Researcher: A proline sits at the tip of a glycine-rich stretch in this site. The target is UPF0102 protein DCY57_08090, from Bacteroidota, and the binder is a nanobody, numbered sequentially rather than by an antibody scheme.

Target: MPSKTQHKGSVGEHLVAKWLQEKGYLLLESNYRYLKAEIDLIMIQPPQRGGPVGDLVFIEVKWRRHADFAPPEAAVTLAKQRRLIQAAAAFMRERRLEASCCQFDVIALTGEGASLSIEHYESAFLG

Starting binder: EVQLVESGGGLVQAGGSLRLSCVASGITIGNGLLAWYRQPPGNERDWVATIIGGATNAADSVKGRFTVSRDNAKNTLYLQMNSLEPEDTATYYCWDQANQIWGQGTLVTVSS

In silico complex, binder last:
Amino acid sequence: MPSKTQHKGSVGEHLVAKWLQEKGYLLLESNYRYLKAEIDLIMIQPPQRGGPVGDLVFIEVKWRRHADFAPPEAAVTLAKQRRLIQAAAAFMRERRLEASCCQFDVIALTGEGASLSIEHYESAFLG
Amino acid sequence: EVQLVESGGGLVQAGGSLRLSCVASGITIGNGLLAWYRQPPGNERDWVATIIGGATNAADSVKGRFTVSRDNAKNTLYLQMNSLEPEDTATYYCWDQANQIWGQGTLVTVSS
């Protein structure tokens, strides 16, 4: 049976995925694993009008206690960033998306239930 | 050597249906990212629908009416277009992200 922490993490990822899908994002993968890394969500942004397919987005979902959290780049350590970049590259090879532009986002969840807030930090670190 | 060839366009009455095909040659489309675009007369090319793996998305203007799918055995991308409206009149193009290529297009004309 999933632990209380695993269940809450899975609920958060599901909420974020639905929230982004309502904004036109396309969900490609959840909990993608490569070596020692796991990317929480992999999505495609809504396409730009008149342009090519939208950017590939690798998303880290974080629960936090307060909305005055540290700058987005501090939410993911440099060591974790390197592992996530390697995992993203592996995903792009698997799906033949090497020609796609991509970005790494952090989405922070604060609170619970009716007081839940979602903050989206686009391009939180460079891939 | 790598080509995308669209077919299935034509003249159809409003409310009617068409199925477009995009056959790939020189590559295997597999799980790759493929998309449909359309260019209405005198206008820019607009995104219609995307498929990658088993995931799909479509523009709001065609959601519920158009369905993108693929048949890997036939190396073919499809666009099923239902409940067609005159505003759907356009040349329809397929796009392969991996190879960065367009098809030649197929014309769909929807009459009132």

Modeller: That proline is the target's Pro52, and the site takes in both loops and strands. Every structure and outcome here comes from computation, with no affinity measured. Each round is compared with the incumbent, the best design so far.

Researcher: Round one combines p.Leu33Lys in CDR1 with p.Ala98Leu in CDR3. The leucine rests against target Val53 and Leu97, the alanine against target Arg96. What does this do to affinity?

Modeller: It sharply reduces predicted affinity, and no reliable complex emerges. A charge probably suits those hydrophobic neighbours poorly, though the larger residue at 98 may contribute.

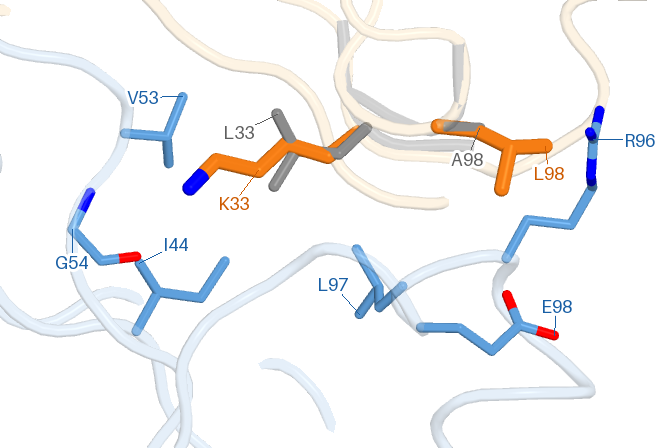
The p.Leu33Lys, p.Ala98Leu variant is laid onto the earlier pose near target Val53, Arg96 and Leu97, with old side chains gray, new ones orange and target residues blue. Throughout, dashed lines are the polar contacts of just the one model drawn; the description keeps to bonds found in a majority of the models.

Researcher: Next are p.Leu33Asn, at that same hydrophobic contact, and p.Gln97Val, replacing a CDR3 hydrogen bond partner of target Ser100. Explain the effect on binding.

Modeller: Modelled binding is severely impaired, with no dependable placement. Each edit plausibly mismatches its surroundings: asparagine is polar, and valine's side chain cannot hydrogen bond.

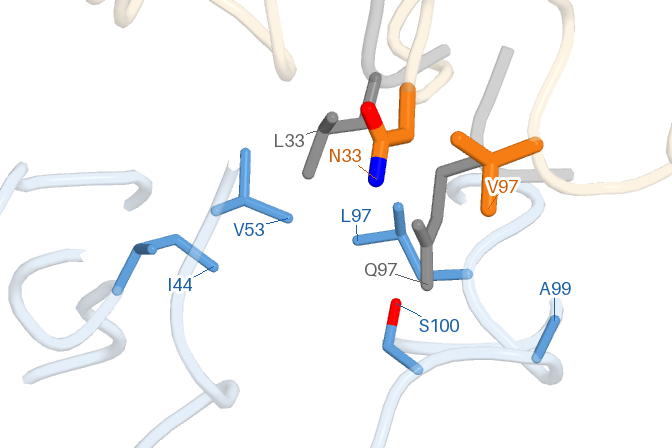
Edits p.Leu33Asn and p.Gln97Val appear with target Val53, Leu97 and Ser100.

Researcher: In CDR2, Thr50 grazes target Leu26 and Val53, while Asn57 touches target Leu26 and hydrogen bonds to the target's Gly24 backbone. With p.Thr50Ser and p.Asn57Asp, is the complex more or less stable?

Modeller: Much less stable, by prediction, and the pose is uncertain. Aspartate cannot donate a hydrogen bond as the amide can, which may matter, but the serine's effect is not separable.

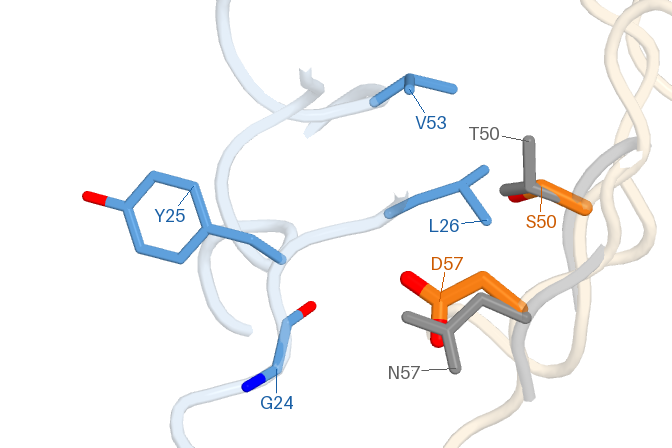
The p.Thr50Ser, p.Asn57Asp variant is overlaid on the earlier pose beside target Gly24, Leu26 and Val53.

Researcher: Take p.Gln97Asn and p.Ala98Val, where the old residues meet target Ser100 and Arg96 respectively. Is this variant worse or better at binding than the incumbent?

Modeller: It is predicted to be better, and becomes the incumbent. Binder Asn97 keeps the Ser100 hydrogen bond, and Val98 stays against Arg96. The shorter amide may have less flexibility to lose, and valine may cover more of the arginine's hydrocarbon stem. Both edits carry forward, sharing the credit.

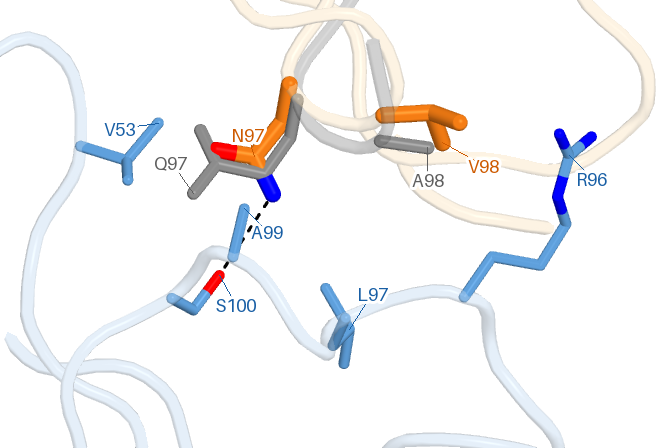
Edits p.Gln97Asn and p.Ala98Val are shown with target Arg96 and Ser100.

Researcher: Now p.Ala55Phe changes a CDR2 contact with target Leu26, and p.Asn97Glu changes the partner of target Ser100. Would you expect them to help engagement?

Modeller: No, they should hinder it greatly, and no trustworthy pose results. The ring may be too bulky, or the charge unwelcome near target Val53 and Leu97.

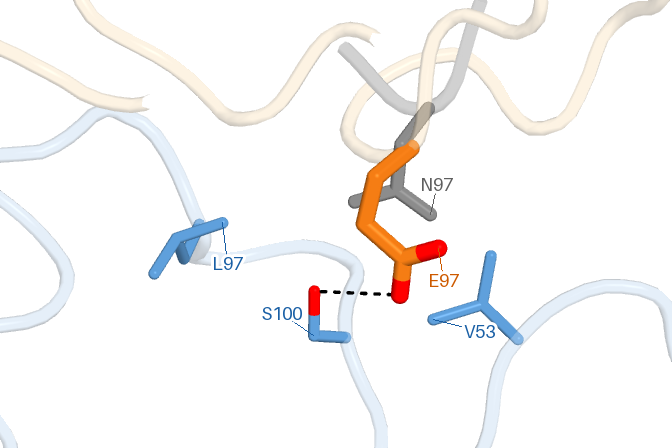
Edit p.Asn97Glu is drawn with target Val53, Leu97 and Ser100.

Researcher: Predict the consequence of p.Leu33Phe with p.Ala55Ile. The old residues lie against target Val53 and Leu97, and target Leu26, respectively.

Modeller: Probably far weaker engagement, without a settled binding mode. Both replacements are hydrophobic but larger, so crowding is a reasonable guess.

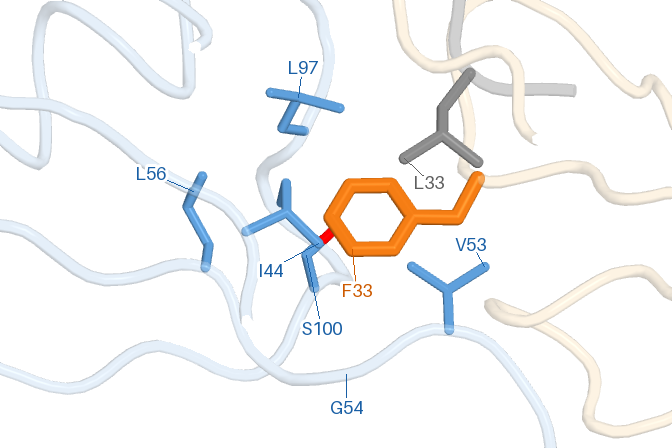
Edit p.Leu33Phe appears among target Ile44, Val53 and Leu97.

Researcher: In CDR1, Thr28 only brushes target Arg96, while Leu33 meets target Val53 and Leu97. What do p.Thr28Ser and p.Leu33Thr do to affinity?

Modeller: They reduce predicted affinity steeply, leaving the pose unresolved. I suspect position 33 more, since threonine is shorter and more polar than leucine, and Thr28 has little contact to lose.

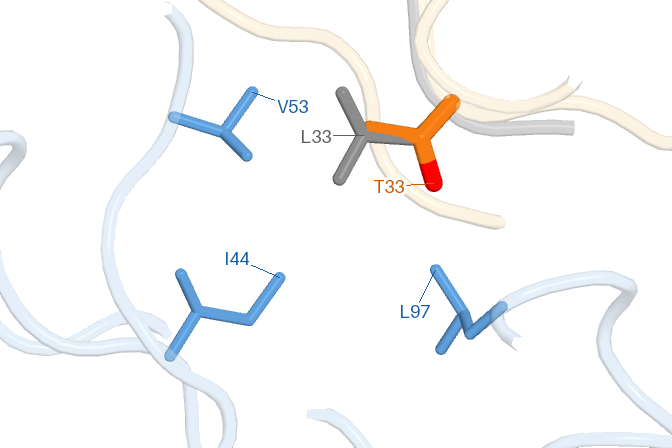
Edit p.Leu33Thr is superimposed on the earlier pose near target Ile44, Val53 and Leu97.

Researcher: Explain what p.Leu33Val and p.Asn97Val do to binding, at the contacts with target Val53 and Leu97 and with target Ser100.

Modeller: They badly impair it in the model, which finds no convincing arrangement. Valine may lack the reach needed at binder position 33, and at 97 it cannot keep the side-chain hydrogen bond.

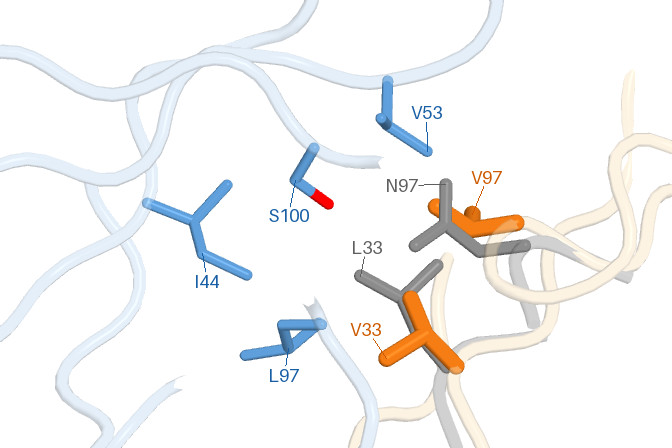
The p.Leu33Val, p.Asn97Val variant is set onto the earlier pose with target Val53, Leu97 and Ser100.

Researcher: Binder Asn57 engages target Gly24 and Leu26, and Trp95 in CDR3 lies against target Pro52. Would p.Asn57His with p.Trp95Tyr make the complex more or less stable?

Modeller: Far less stable, as computed, with no reliable docking. Prolines stack well on broad aromatic rings, so tyrosine may offer too little surface. Histidine could also misplace the backbone hydrogen bond.

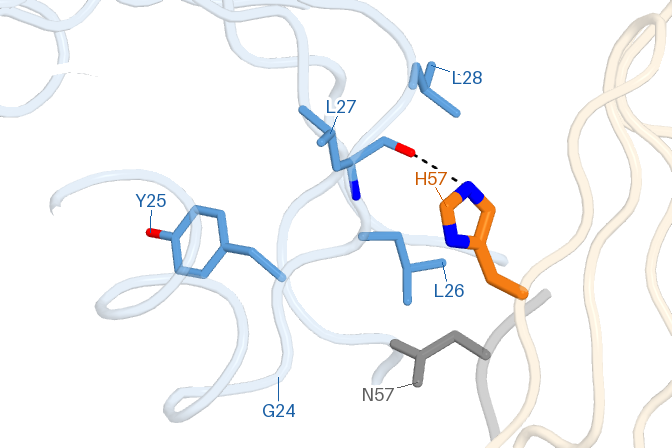
Edit p.Asn57His is shown beside target Gly24, Tyr25 and Leu26.

Researcher: Next, p.Leu33Met and p.Trp95Met put methionines where the binder meets target Val53 and Leu97, and target Pro52. Is that worse or better than the incumbent?

Modeller: Much worse in predicted binding, and the placement is doubtful. Flexible chains may substitute poorly for a branched leucine and a flat ring.

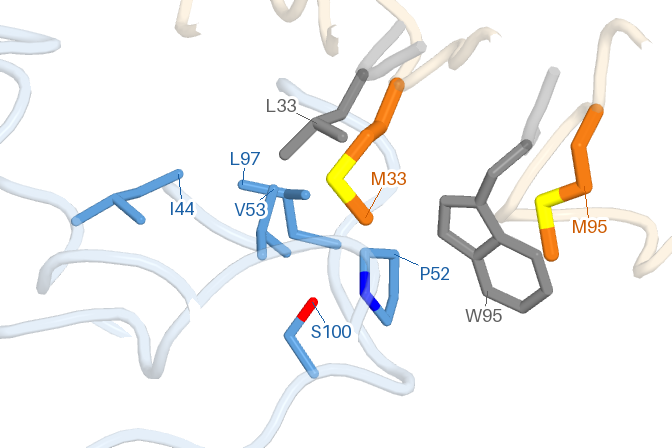
Edits p.Leu33Met and p.Trp95Met appear with target Pro52, Val53 and Leu97.

Researcher: In CDR2, Ile52 touches target Leu28 and Leu97, and Ala55 touches target Leu26. Would you expect p.Ile52Pro and p.Ala55Leu to help?

Modeller: No, they should hinder engagement. The pose shifts, with the binder's new proline keeping target Leu97 but not Leu28. Backbone hydrogen bonds form from binder Leu55 to target Leu27, binder Asn31 to target Glu98 and Ala99, and binder Gly32 to target Arg96. However, binder Leu33 leaves target Val53, and binder Asn57 loses both Gly24 and Leu26. The new bonds apparently fail to repay those losses.

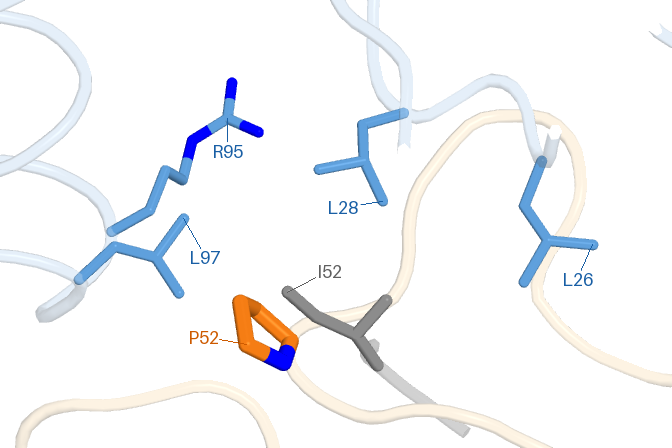
Edit p.Ile52Pro is drawn with target Leu26, Leu28 and Leu97.

Researcher: Predict the consequence of p.Ala55Lys and p.Asn57Ser. Both old residues contact target Leu26, and the asparagine also bonds to target Gly24.

Modeller: Probably much weaker engagement. Binder Lys55 lies against target Leu28 instead, and Ser57 keeps Leu26 but loses the hydrogen bond. Serine may be too short, and lysine brings charge to a leucine-rich strand.

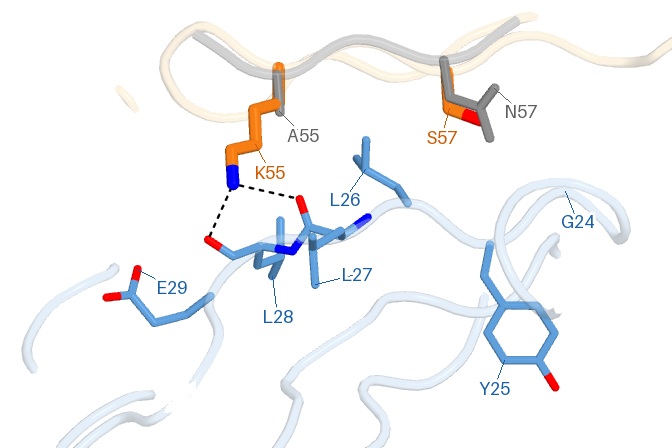
Edits p.Ala55Lys and p.Asn57Ser are shown along target Gly24, Leu26 and Leu28.

Researcher: Binder Gly54, in CDR2, has no persistent target contact, while Asn57 meets target Gly24 and Leu26. What do p.Gly54Asp and p.Asn57Gln do to affinity?

Modeller: They reduce predicted affinity. Gln57 preserves both interactions and Asp54 gains no lasting one, so contacts do not explain the decline. The longer amide or the loss of glycine's backbone freedom might.

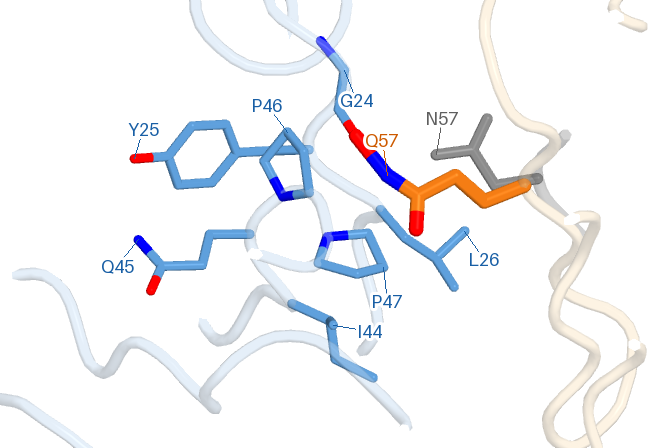
Edit p.Asn57Gln appears near target Gly24, Tyr25 and Leu26.

Researcher: Explain what p.Leu33Met does to binding when paired with p.Val98Thr. The leucine contacts target Val53 and Leu97, and the valine target Arg96.

Modeller: The pair strongly impairs computed binding. Yet Met33 keeps both partners and adds target Ile44, while Thr98 stays against Arg96 and hydrogen bonds to its backbone. The contacts leave this unexplained, and show that extra interactions need not mean a better prediction.

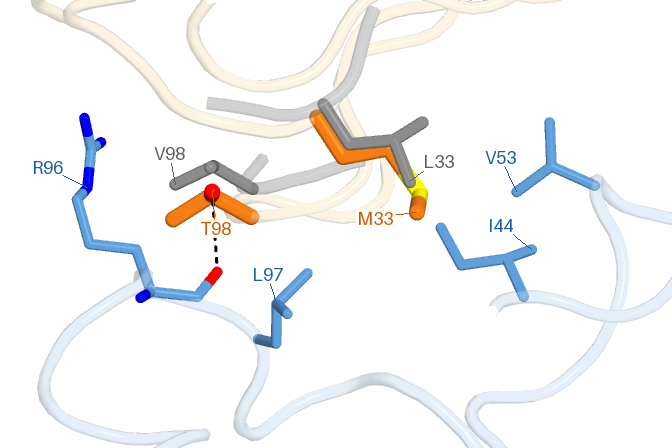
Edits p.Leu33Met and p.Val98Thr are drawn with target Ile44, Val53, Arg96 and Leu97.

Researcher: With p.Asn57Glu at the contact with target Gly24 and Leu26, and p.Trp95Tyr at target Pro52, is the complex more or less stable?

Modeller: Predicted stability is far lower, and no pose is credible. Glutamate, like aspartate, lacks the amide's donor. Tyrosine at 95 again accompanies a change at 57, so its own cost remains unknown.

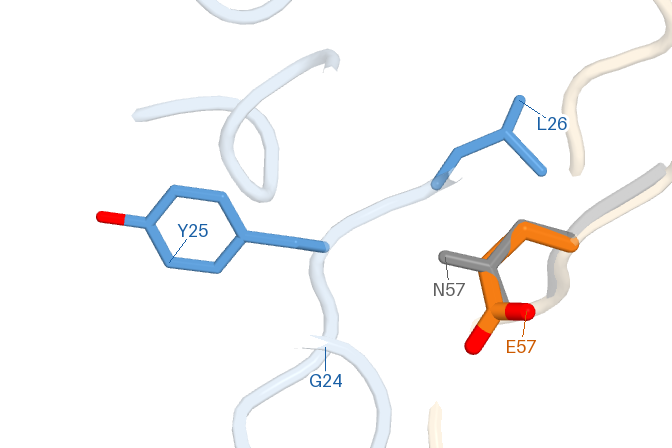
Edit p.Asn57Glu is laid over the earlier pose beside target Gly24, Tyr25 and Leu26.

Researcher: Binder Asn57 and Asn97 hydrogen bond to target Gly24 and Ser100 respectively. Is the p.Asn57Val, p.Asn97Ile variant worse or better than the incumbent?

Modeller: It is expected to bind far worse, and its position is unclear. Neither new side chain can hydrogen bond, which probably removes anchors on both sides of the site.

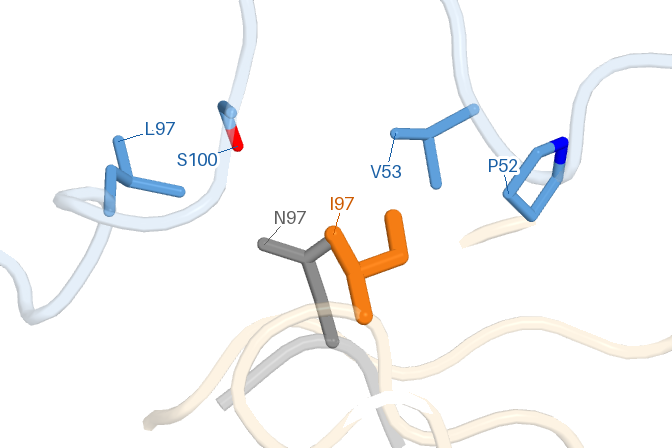
Edit p.Asn97Ile is shown with target Val53, Leu97 and Ser100.

Researcher: Would you expect p.Leu33Ile, facing target Val53 and Leu97, and p.Asn97Pro, replacing the partner of target Ser100, to help engagement?

Modeller: No, they should hinder it severely, and the model settles on no clear complex. Proline removes the amide and constrains CDR3, which could suffice, so this says little about isoleucine alone.

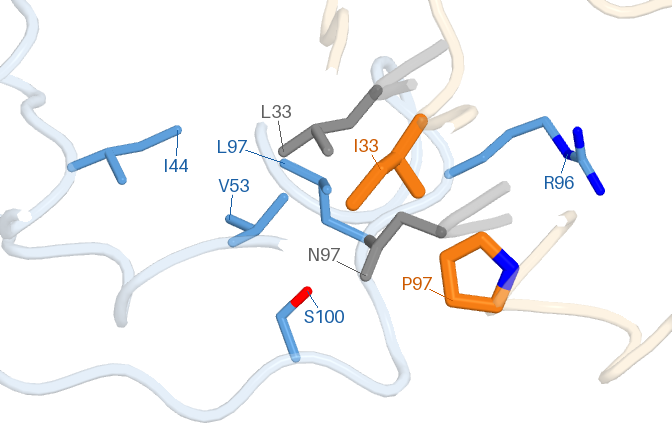
Edits p.Leu33Ile and p.Asn97Pro appear among target Val53, Leu97 and Ser100.

Researcher: Predict the consequence of p.Ile52Leu and p.Val98Ile. The old isoleucine touches target Leu28 and Leu97, and the valine target Arg96.

Modeller: Probably far weaker engagement, with no secure pose. Both edits preserve hydrophobicity, so branching or size may matter, though there are no dependable contacts to confirm that.

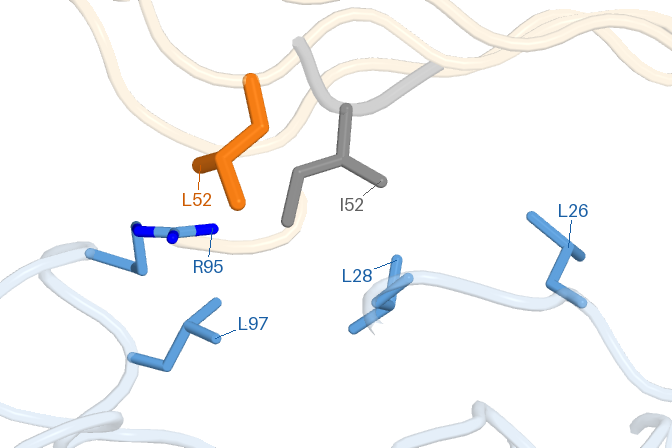
Edit p.Ile52Leu is drawn beside target Leu26, Leu28 and Leu97.

Researcher: Gly32 in CDR1 makes no consistent target contact, and Thr56 in CDR2 just skims target Leu26. What do p.Gly32Val and p.Thr56Ser do to affinity?

Modeller: They raise predicted affinity, and both enter the incumbent. Val32 now rests against target Arg96, while Ser56 still only skims Leu26. Added nonpolar contact with the arginine is the likelier cause, though neither edit appears alone.

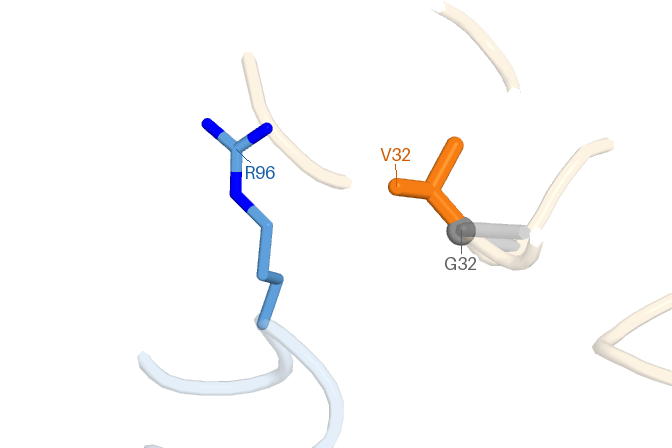
Edit p.Gly32Val is shown with target Arg96.

Researcher: Which design is best overall?

Modeller: That one, carrying p.Gly32Val, p.Thr56Ser, p.Gln97Asn and p.Ala98Val. Its predicted binding is far better than the starting design's, and its interface is modelled with confidence.

Final binder: EVQLVESGGGLVQAGGSLRLSCVASGITIGNVLLAWYRQPPGNERDWVATIIGGASNAADSVKGRFTVSRDNAKNTLYLQMNSLEPEDTATYYCWDNVNQIWGQGTLVTVSS

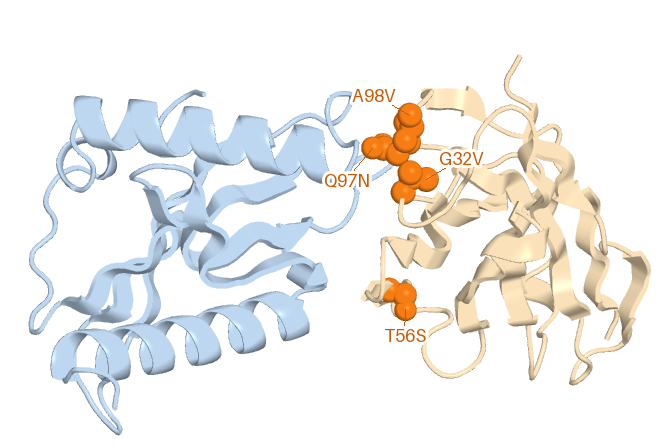
The whole final complex shows the target in pale blue, the binder in pale orange and side chains differing from the start as orange spheres.

Researcher: What does this target want from a binder?

Modeller: The predictions favor closely fitted hydrophobic side chains flanked by neutral hydrogen bond partners. Binder Leu33 covers target Val53 and Leu97, binder Ile52 meets target Leu28 and Leu97, and the small binder Ala55 sits against target Leu26. Valines at binder positions 32 and 98 suit target Arg96. Asparagines at binder 57 and 97 bond to the target's Gly24 backbone and Ser100.

Around target Pro52, the favored design presents aromatics: binder Tyr37, Trp95 and Trp102, with Tyr37 also bonding to the backbone of target Gly51, Pro52 and Val53. Binder Trp47 meets target Pro47, and binder Gln100 meets target Ala99. Of these, only Trp95 is varied here.

The predictions argue against charge at binder 33, 55, 57 or 97, extra bulk at 55, and losing either amide or Trp95. Every variant replacing Leu33 fares far worse, even with similar side chains. Since all edits come in pairs, each single-position preference remains an inference.